# Editing a nanobody against a transposase-like protein

The target is a transposase-like protein from Prosthecobacter, possibly a single domain of it: MPPPPRYSPAEKATLIAAARAQIRQGISRKEVAHRLGVNLASLSGWLRESTLNMLYPPAPPTMPRNRSA

The starting nanobody, numbered sequentially along its chain, is: DVQLVESGGGLVQPGGSLRLSCAASGRLSDLVLIGWFRQAPGKAREFVVAILGDVTIKDAVSLEGRFTISRDNAKNTVYLQINSLRPEDTAVYYCASSKIYRGPNAGGESLYDYWGQGTLVTVSS

Predicted starting complex, target first:
Amino acid sequence: MPPPPRYSPAEKATLIAAARAQIRQGISRKEVAHRLGVNLASLSGWLRESTLNMLYPPAPPTMPRNRSA
Amino acid sequence: DVQLVESGGGLVQPGGSLRLSCAASGRLSDLVLIGWFRQAPGKAREFVVAILGDVTIKDAVSLEGRFTISRDNAKNTVYLQINSLRPEDTAVYYCASSKIYRGPNAGGESLYDYWGQGTLVTVSS
């Protein structure tokens, strides 16, 4: 019987939001990882991935449009 | 060591509202997980709602939107607003907290290191 995943997608999203709130308050990423019971490398990766998705959303579902400028 | 003291319980009529308070010793901002539990007479204690950092975590009891948790770090106090009270909401309500979240189930009582002594809410029938 395999062990369950450490974090569901919903829980991961919750942890990312809680982490961002604490980072905005000036708490270091190391201390935030400690408080949230997550591995610092995992948290850093999740925050990086979340930021990239906000800046570069997934490709749109429509076909590319031909643009001149 | 963190002490939590609940207050604001009392006798209310069905359909009424009540705001419970949980005063913390020390800095509330050091408590990353804060939750409310309740225990009706003769029943097991059950999870109501929690806040992890600034993110609300709900479960079946709180999913209807009648329960709202909030924190005021300046006053070192956490609140539970209960609206549209029903007789089945009659219970002792407990504030609980931890400086560290040990996940993944925020409704698990073992995740909470500090507990208040409870405040009784009675909803007349």

Every structure and binding outcome here is computed, and none comes from an experiment.

## Trial 1: CDR2

Changing the binder's Leu52 to Met and Asp54 to Pro is predicted to be damaging. Methionine is more flexible than leucine, while proline removes a charge and constrains the backbone. Neither the starting design nor the variant docks in a reliable position, so no contacts can explain the difference. The starting design remains the parent, the best design so far and the base for the next edits.

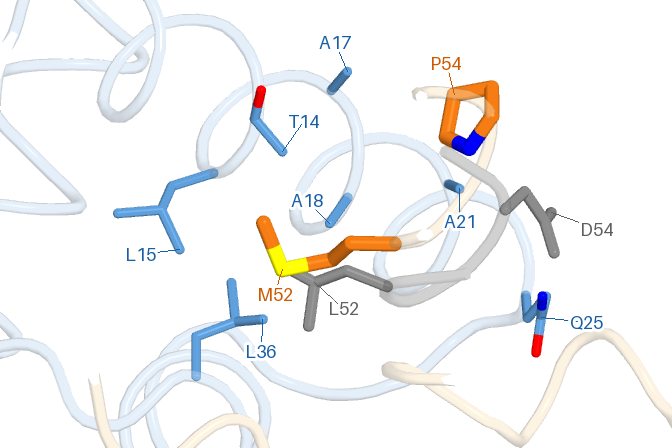
Leu52 to Met and Asp54 to Pro near target Leu15, Ala18, Ala21 and Leu36, with old side chains gray, new ones orange and target residues blue. Dashes in these pictures mark polar contacts in a single prediction; the text goes by what most predictions agree on, which may be fewer bonds.

## Trial 2: CDR2 and CDR3

Val55 to Met with Ile100 to Glu gives a poorer predicted binder. One edit lengthens a hydrophobic side chain and the other replaces one with an acid. The binder's placement is still uncertain, leaving the cause open, and both edits are dropped.

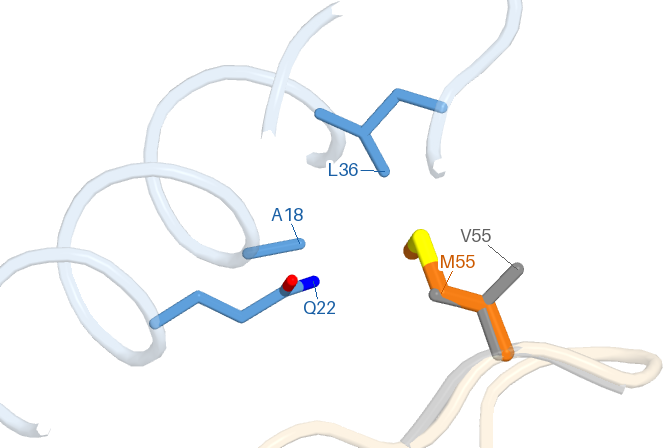
Val55 to Met near target Ala18, Gln22 and Leu36, with the old binder laid onto the new pose.

## Trial 3: all three CDRs

Together, Ser29 to His, Leu52 to Phe, Asp54 to Glu and Ile100 to Leu are predicted to be damaging. The set mostly adds bulk, including rings in CDR1 and CDR2. With no dependable interface to inspect, the loss cannot be traced to any one edit. The parent stays.

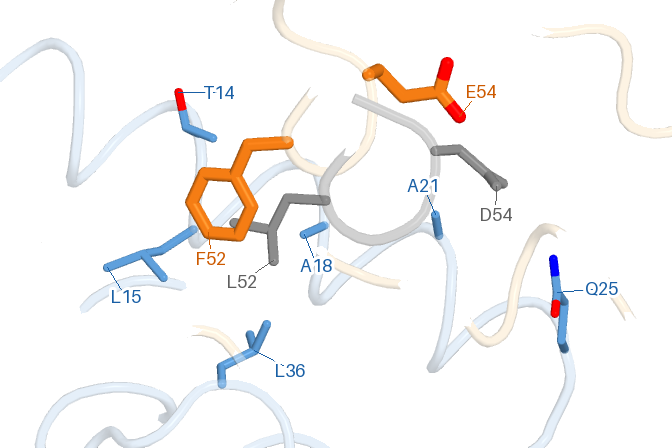
Leu52 to Phe and Asp54 to Glu near target Leu15, Ala18, Ala21 and Leu36.

## Trial 4: CDR2 and CDR3

The variant carrying Ile57 to Ala, Ile100 to Ser, Tyr101 to Arg and Pro104 to Met is a poorer predicted binder. It shrinks hydrophobic side chains, adds a positive charge and frees part of the CDR3 backbone. Its position on the target is again unresolved, so it says little about individual residues and is set aside.

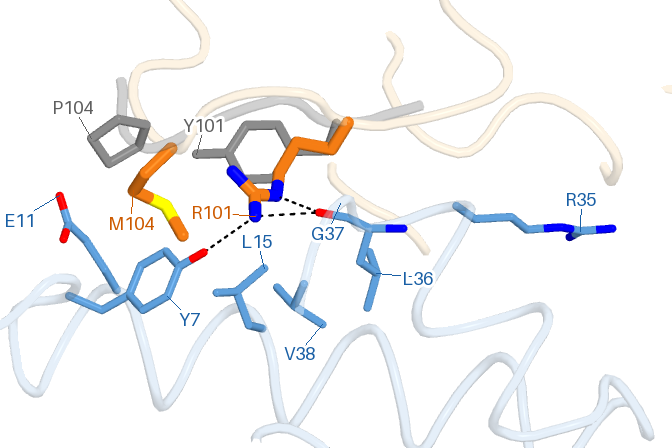
Tyr101 to Arg and Pro104 to Met near target Glu11, Leu15, Arg35 and Leu36.

## Trial 5: CDR2

Gly53 to Tyr is predicted to be advantageous. The binder now has a defined pose, with the new tyrosine resting against the target's helical Ala21 and Gln22. Alanine's small side chain leaves room for a broad ring to approach the helix, and the ring can also lie along glutamine's methylene groups. This packing, which glycine cannot supply, plausibly helps settle the binder. The variant becomes the parent.

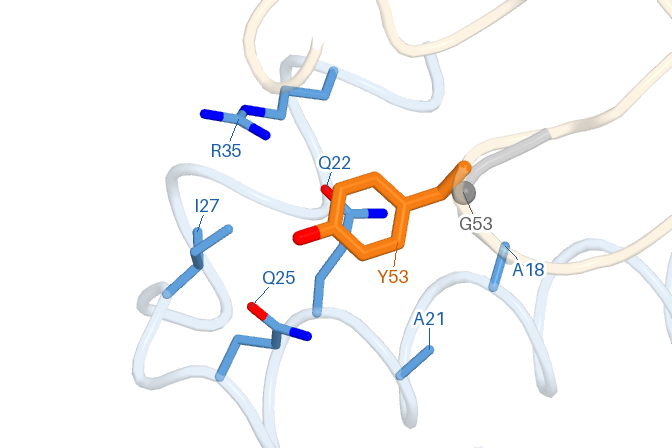
Gly53 to Tyr near target Ala18, Ala21, Gln22 and Gln25.

## Trial 6: CDR3

Lys99 to Arg combined with Ile100 to Thr makes a better predicted binder. Binder residue 99 only grazes the target's Arg35 before and after, and threonine sits against the target's His34 and Arg35 just as isoleucine does. Threonine keeps a branched shape and may suit these polar neighbours, but the unchanged contacts do not explain the gain or show which edit supplies it. Both are carried forward.

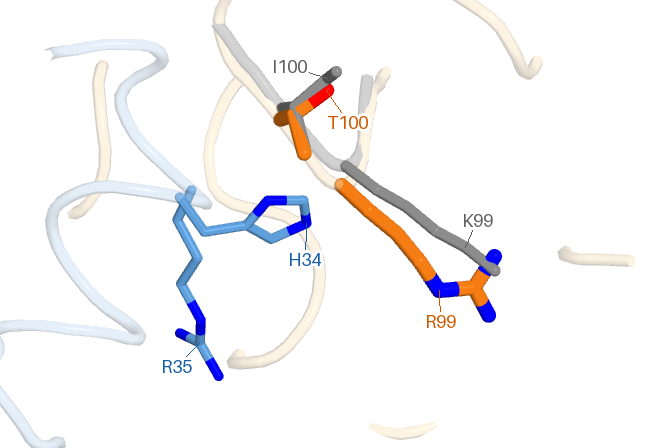
Ile100 to Thr and Lys99 to Arg near target His34 and Arg35.

## Trial 7: CDR3

Ser110 to Asp is predicted to be tolerated, with no clear gain or loss. Neither side chain makes a persistent contact with the target, so the added negative charge probably has little to interact with across the interface. The parent keeps Ser110.

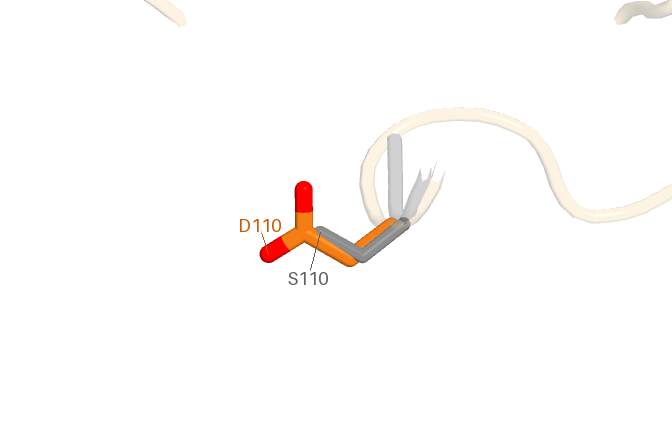
Ser110 to Asp, with no target residue close enough to be drawn.

## Trial 8: CDR2 and CDR3

The pair Asp54 to Glu and Leu111 to Lys is predicted to be tolerated, leaving the design about level with the parent. The binder's Asp54 skims target Ala17, Ala18 and Ala21, whereas the longer glutamate packs against Ala21. Binder residue 111 has no lasting target contact in either form. The firmer touch on the helix brings no net benefit here, and the edits are not adopted.

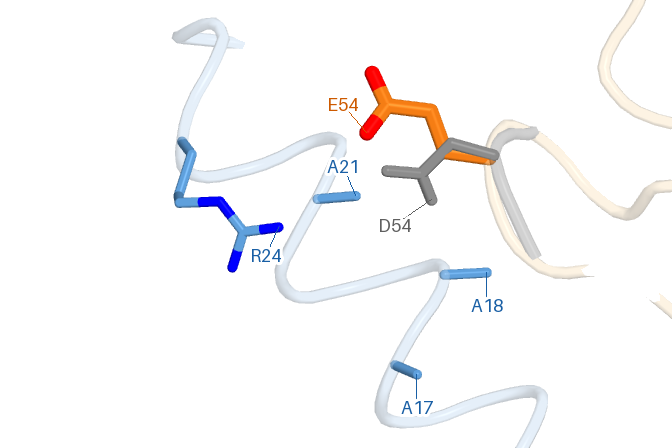
Asp54 to Glu near target Ala17, Ala18, Ala21 and Arg24.

## Trial 9: CDR2 and CDR3

Leu52 to Ile, Tyr53 to Val, Arg99 to Lys and Tyr101 to Leu yield a much poorer predicted binder, with no reliable pose. In the parent, Leu52 packs against target Ala18 and Leu36, Tyr53 covers Ala21 and Gln22, and Arg99 brushes Arg35. The binder's Tyr101 lies on target Leu15 and Leu36, while its backbone hydrogen-bonds to the backbones of Arg35 and Gly37.

Although the replacements at 52, 53 and 101 are hydrophobic, they are smaller or differently branched. Reshaping so much of the packing surface probably spoils the fit, though no edit can be singled out. The parent is retained.

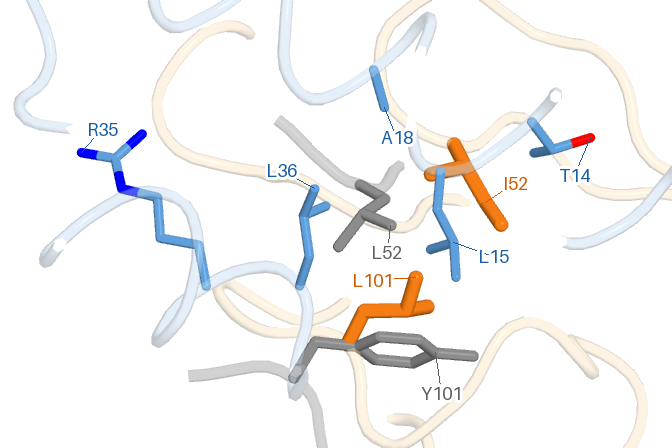
Tyr101 to Leu and Leu52 to Ile near target Leu15, Ala18, Arg35 and Leu36.

## Trial 10: CDR1 and CDR3

Ser29 to Thr, Asp30 to Glu, Val32 to Leu and Thr100 to Gln are together predicted to be severely damaging. All the original residues engage the target's Arg35. The binder's Ser29 hydrogen-bonds to it through the backbone, Asp30 forms a salt bridge, and Val32 and Thr100 pack against it, with Thr100 also meeting target His34.

Each edit looks conservative, but each enlarges a side chain around the same arginine, and the variant no longer docks convincingly. Crowding is a reasonable guess at the cause. None of the edits is kept.

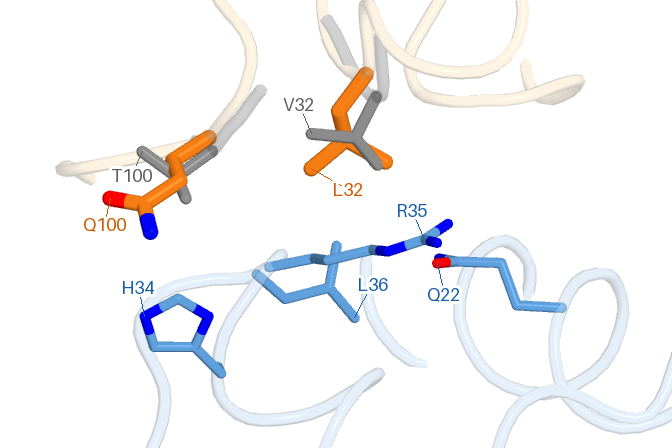
Val32 to Leu and Thr100 to Gln near target Gln22, His34, Arg35 and Leu36.

## Trial 11: CDR2 and CDR3

With Tyr53 to Gly, Ser98 to Ala, Thr100 to Arg and Leu111 to Ser, the design is a far poorer predicted binder. The tyrosine's packing on target Ala21 and Gln22 gives way to glycine's faint contact with Ala18 and Gln22. The binder's Leu52 also loses target Ala18, although its Asp54 settles against Ala21.

The new Arg100 keeps the packing on target His34 and Arg35 and adds hydrogen bonds to His34, including its backbone. Binder residues 98 and 111 make no steady contact before or after. The extra bonds do not rescue the design, and the lost CDR2 packing is a likely contributor, given trial 5. The parent stands.

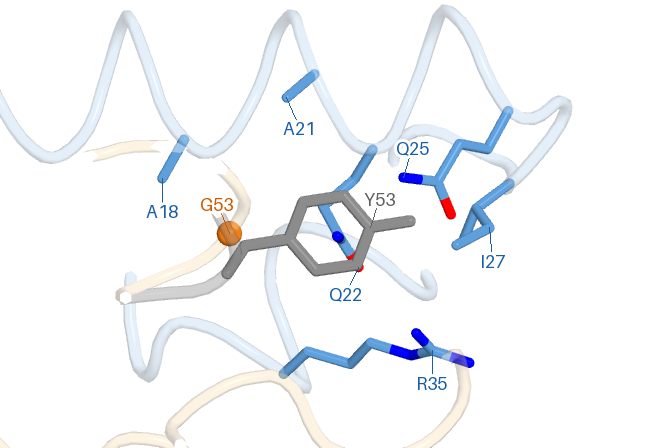
Tyr53 to Gly near target Ala18, Ala21, Gln22 and Gln25.

## Trial 12: CDR1 and CDR3

Val32 to Ser plus Tyr101 to Arg is predicted to be strongly damaging, and the pose becomes uncertain. Serine offers less surface than valine for packing on the target's Arg35, while arginine replaces the ring that lies on target Leu15 and Leu36. Either edit, or their combination, could be responsible. Both are discarded.

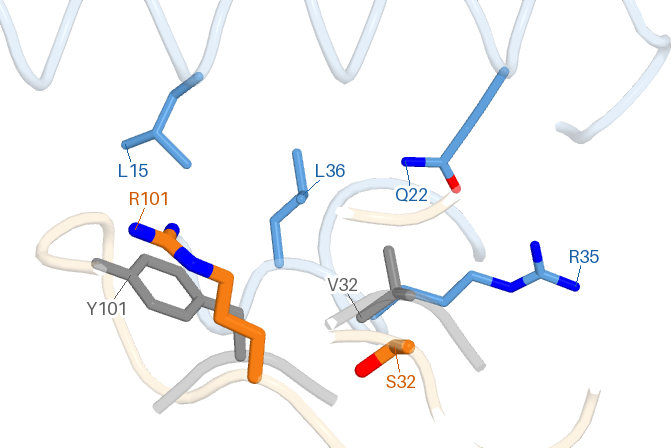
Tyr101 to Arg and Val32 to Ser near target Leu15, Arg35 and Leu36.

## Trial 13: CDR3

On its own, Arg99 to Ile produces a poorer predicted binder. Both side chains make only glancing contact with the target's Arg35, so the contacts do not account for the loss. A branched, uncharged residue might alter the shape of CDR3, but that is conjecture. Arg99 stays.

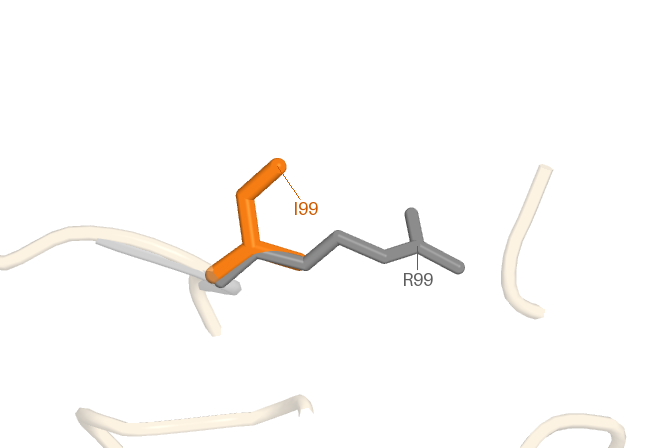
Arg99 to Ile, with no target residue near enough to be drawn.

## Trial 14: CDR2

Tyr53 to Asn is predicted to be severely damaging. Where the tyrosine packs against target Ala21 and Gln22, the short, polar asparagine leaves the binder without a trustworthy pose. This single edit, read with trial 5, suggests that the site needs the broad surface of the ring. The parent keeps Tyr53.

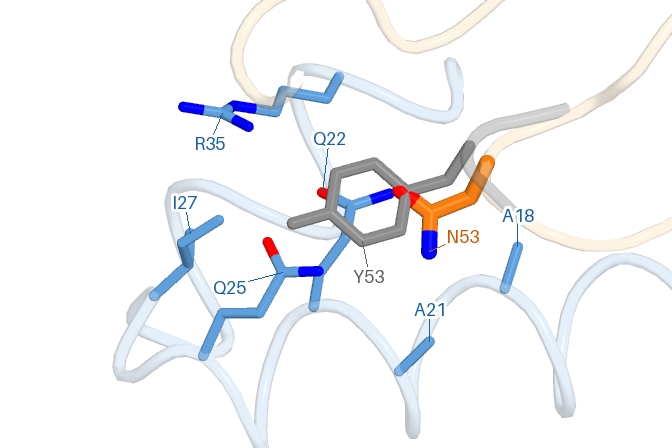
Tyr53 to Asn near target Ala18, Ala21, Gln22 and Gln25.

## Trial 15: all three CDRs

Ser29 to Ala, Asp54 to Glu, Tyr101 to Arg and Leu111 to Lys are jointly predicted to be advantageous. The binder's Arg101 still packs on target Leu15 and Leu36, as its long aliphatic stem allows, and adds a salt bridge to Glu11. It keeps the backbone pairing with target Arg35 and exchanges the bond to Gly37 for one to the backbone of Leu36.

The binder's Glu54 packs on target Ala21 and reaches Arg24 for a salt bridge that aspartate lacks. Ala29 preserves serine's backbone hydrogen bond to target Arg35, and residue 111 remains without a steady partner.

The new charge pairs are a plausible source of the gain, but context matters. The edits at 54 and 111 make no difference by themselves in trial 8, and Arg101 appears in the poorer designs of trials 4 and 12, which lack Tyr53 and Val32 respectively. No edit earns sole credit, and all four enter the parent.

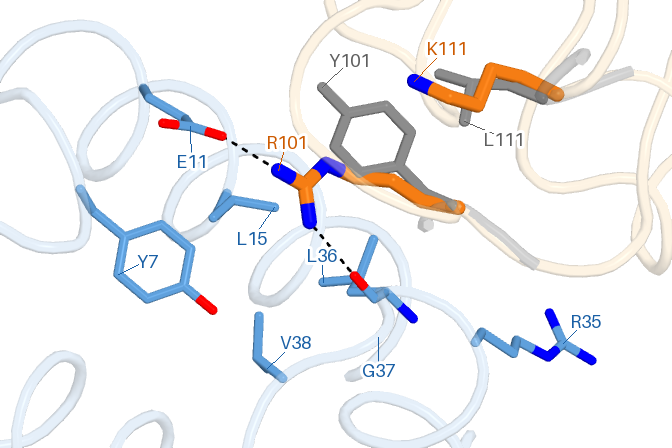
Tyr101 to Arg and Leu111 to Lys, with target Glu11, Leu15, Arg35 and Leu36 drawn.

## Trial 16: CDR1 and CDR3

Ala29 to Trp with Pro104 to Lys results in a poorer predicted binder. Tryptophan retains the backbone bond to target Arg35 and adds packing on Gln25. Where proline just brushes target Glu11, lysine packs against it, forms a salt bridge with it and hydrogen-bonds to the backbone of target Arg6.

These added contacts do not explain the decline. Bulk at 29 or the loss of proline's rigidity might carry a cost. The parent is unchanged.

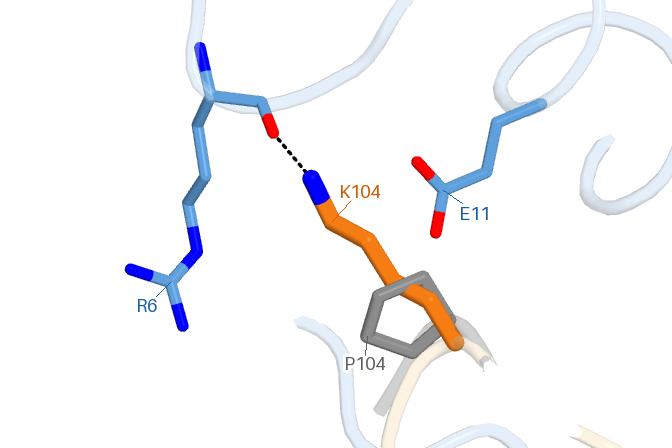
Pro104 to Lys near target Arg6 and Glu11.

## Trial 17: CDR2 and CDR3

Glu54 to Leu and Arg101 to Val are predicted to be damaging as a pair. Leucine loses the salt bridge to target Arg24 and only grazes Ala21. Valine keeps the backbone pairing with target Arg35 and the packing on Leu36, but gives up Glu11, Leu15 and the bond to Leu36's backbone.

The binder's Leu52 gains packing on target Thr14 and Leu15, and its Ile57 on Thr14, without making up the difference. This fits a useful role for the charge pairs, though their contributions cannot be separated. The edits are dropped.

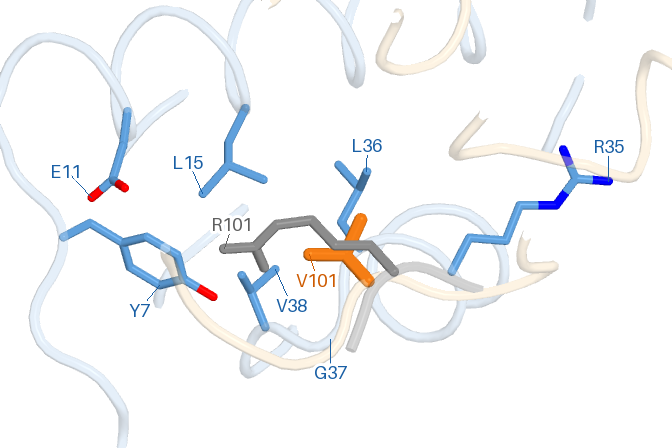
Arg101 to Val near target Glu11, Leu15, Arg35 and Leu36.

## Trial 18: CDR1 and CDR3

Ala29 to Leu alongside Arg99 to Lys gives a poorer predicted binder. Leucine keeps the backbone bond to target Arg35 and gains packing on Gln25, while lysine touches Arg35 as lightly as arginine does. The contacts offer no clear reason for the loss. As in trial 16, reaching Gln25 with a larger residue brings no net gain, but a second edit again clouds the comparison. The parent is kept.

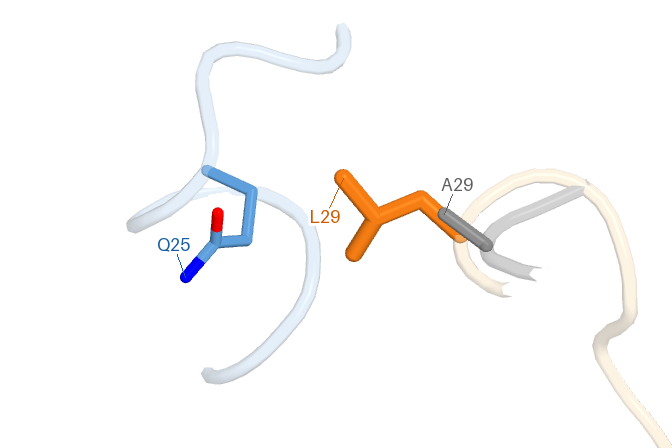
Ala29 to Leu near target Gln25.

## What this target wants from a binder

The best design comes from trial 15. It is a far better predicted binder than the start, with a moderately confident interface, and carries Ser29 to Ala, Gly53 to Tyr, Asp54 to Glu, Lys99 to Arg, Ile100 to Thr, Tyr101 to Arg and Leu111 to Lys.

Its sequence is: DVQLVESGGGLVQPGGSLRLSCAASGRLADLVLIGWFRQAPGKAREFVVAILYEVTIKDAVSLEGRFTISRDNAKNTVYLQINSLRPEDTAVYYCASSRTRRGPNAGGESKYDYWGQGTLVTVSS

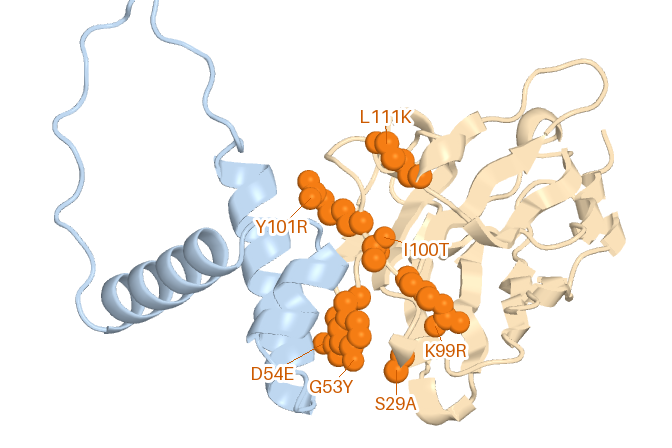
The whole final complex, with the target pale blue, the binder pale orange and side chains that differ from the start as orange spheres.

The predictions favor a CDR2 that covers the target's alanine-rich helix. Binder Tyr53, on Ala21 and Gln22, has the clearest support. Beside it, hydrophobic Leu52 meets target Ala18 and Leu36, and Val55 meets Thr14, Ala17 and Ala18.

Around the target's Arg35, they favor compact binder residues: Ala29 for a backbone hydrogen bond, Asp30 for a salt bridge, and Val32 and Thr100 for packing. Long, charged side chains suit binder positions 54 and 101, where glutamate reaches target Arg24 and arginine reaches Glu11 while packing on Leu15 and Leu36. That support comes from combined edits. Arginine is also preferred at binder position 99, for unclear reasons, while 110 and 111 make no steady contact.

The predictions argue against a small residue at binder position 53, isoleucine at 99, enlarging several side chains around the target's Arg35, and making 54 and 101 hydrophobic together. They also warn against choosing edits simply because they add contacts, since several designs that gain contacts are poorer predicted binders.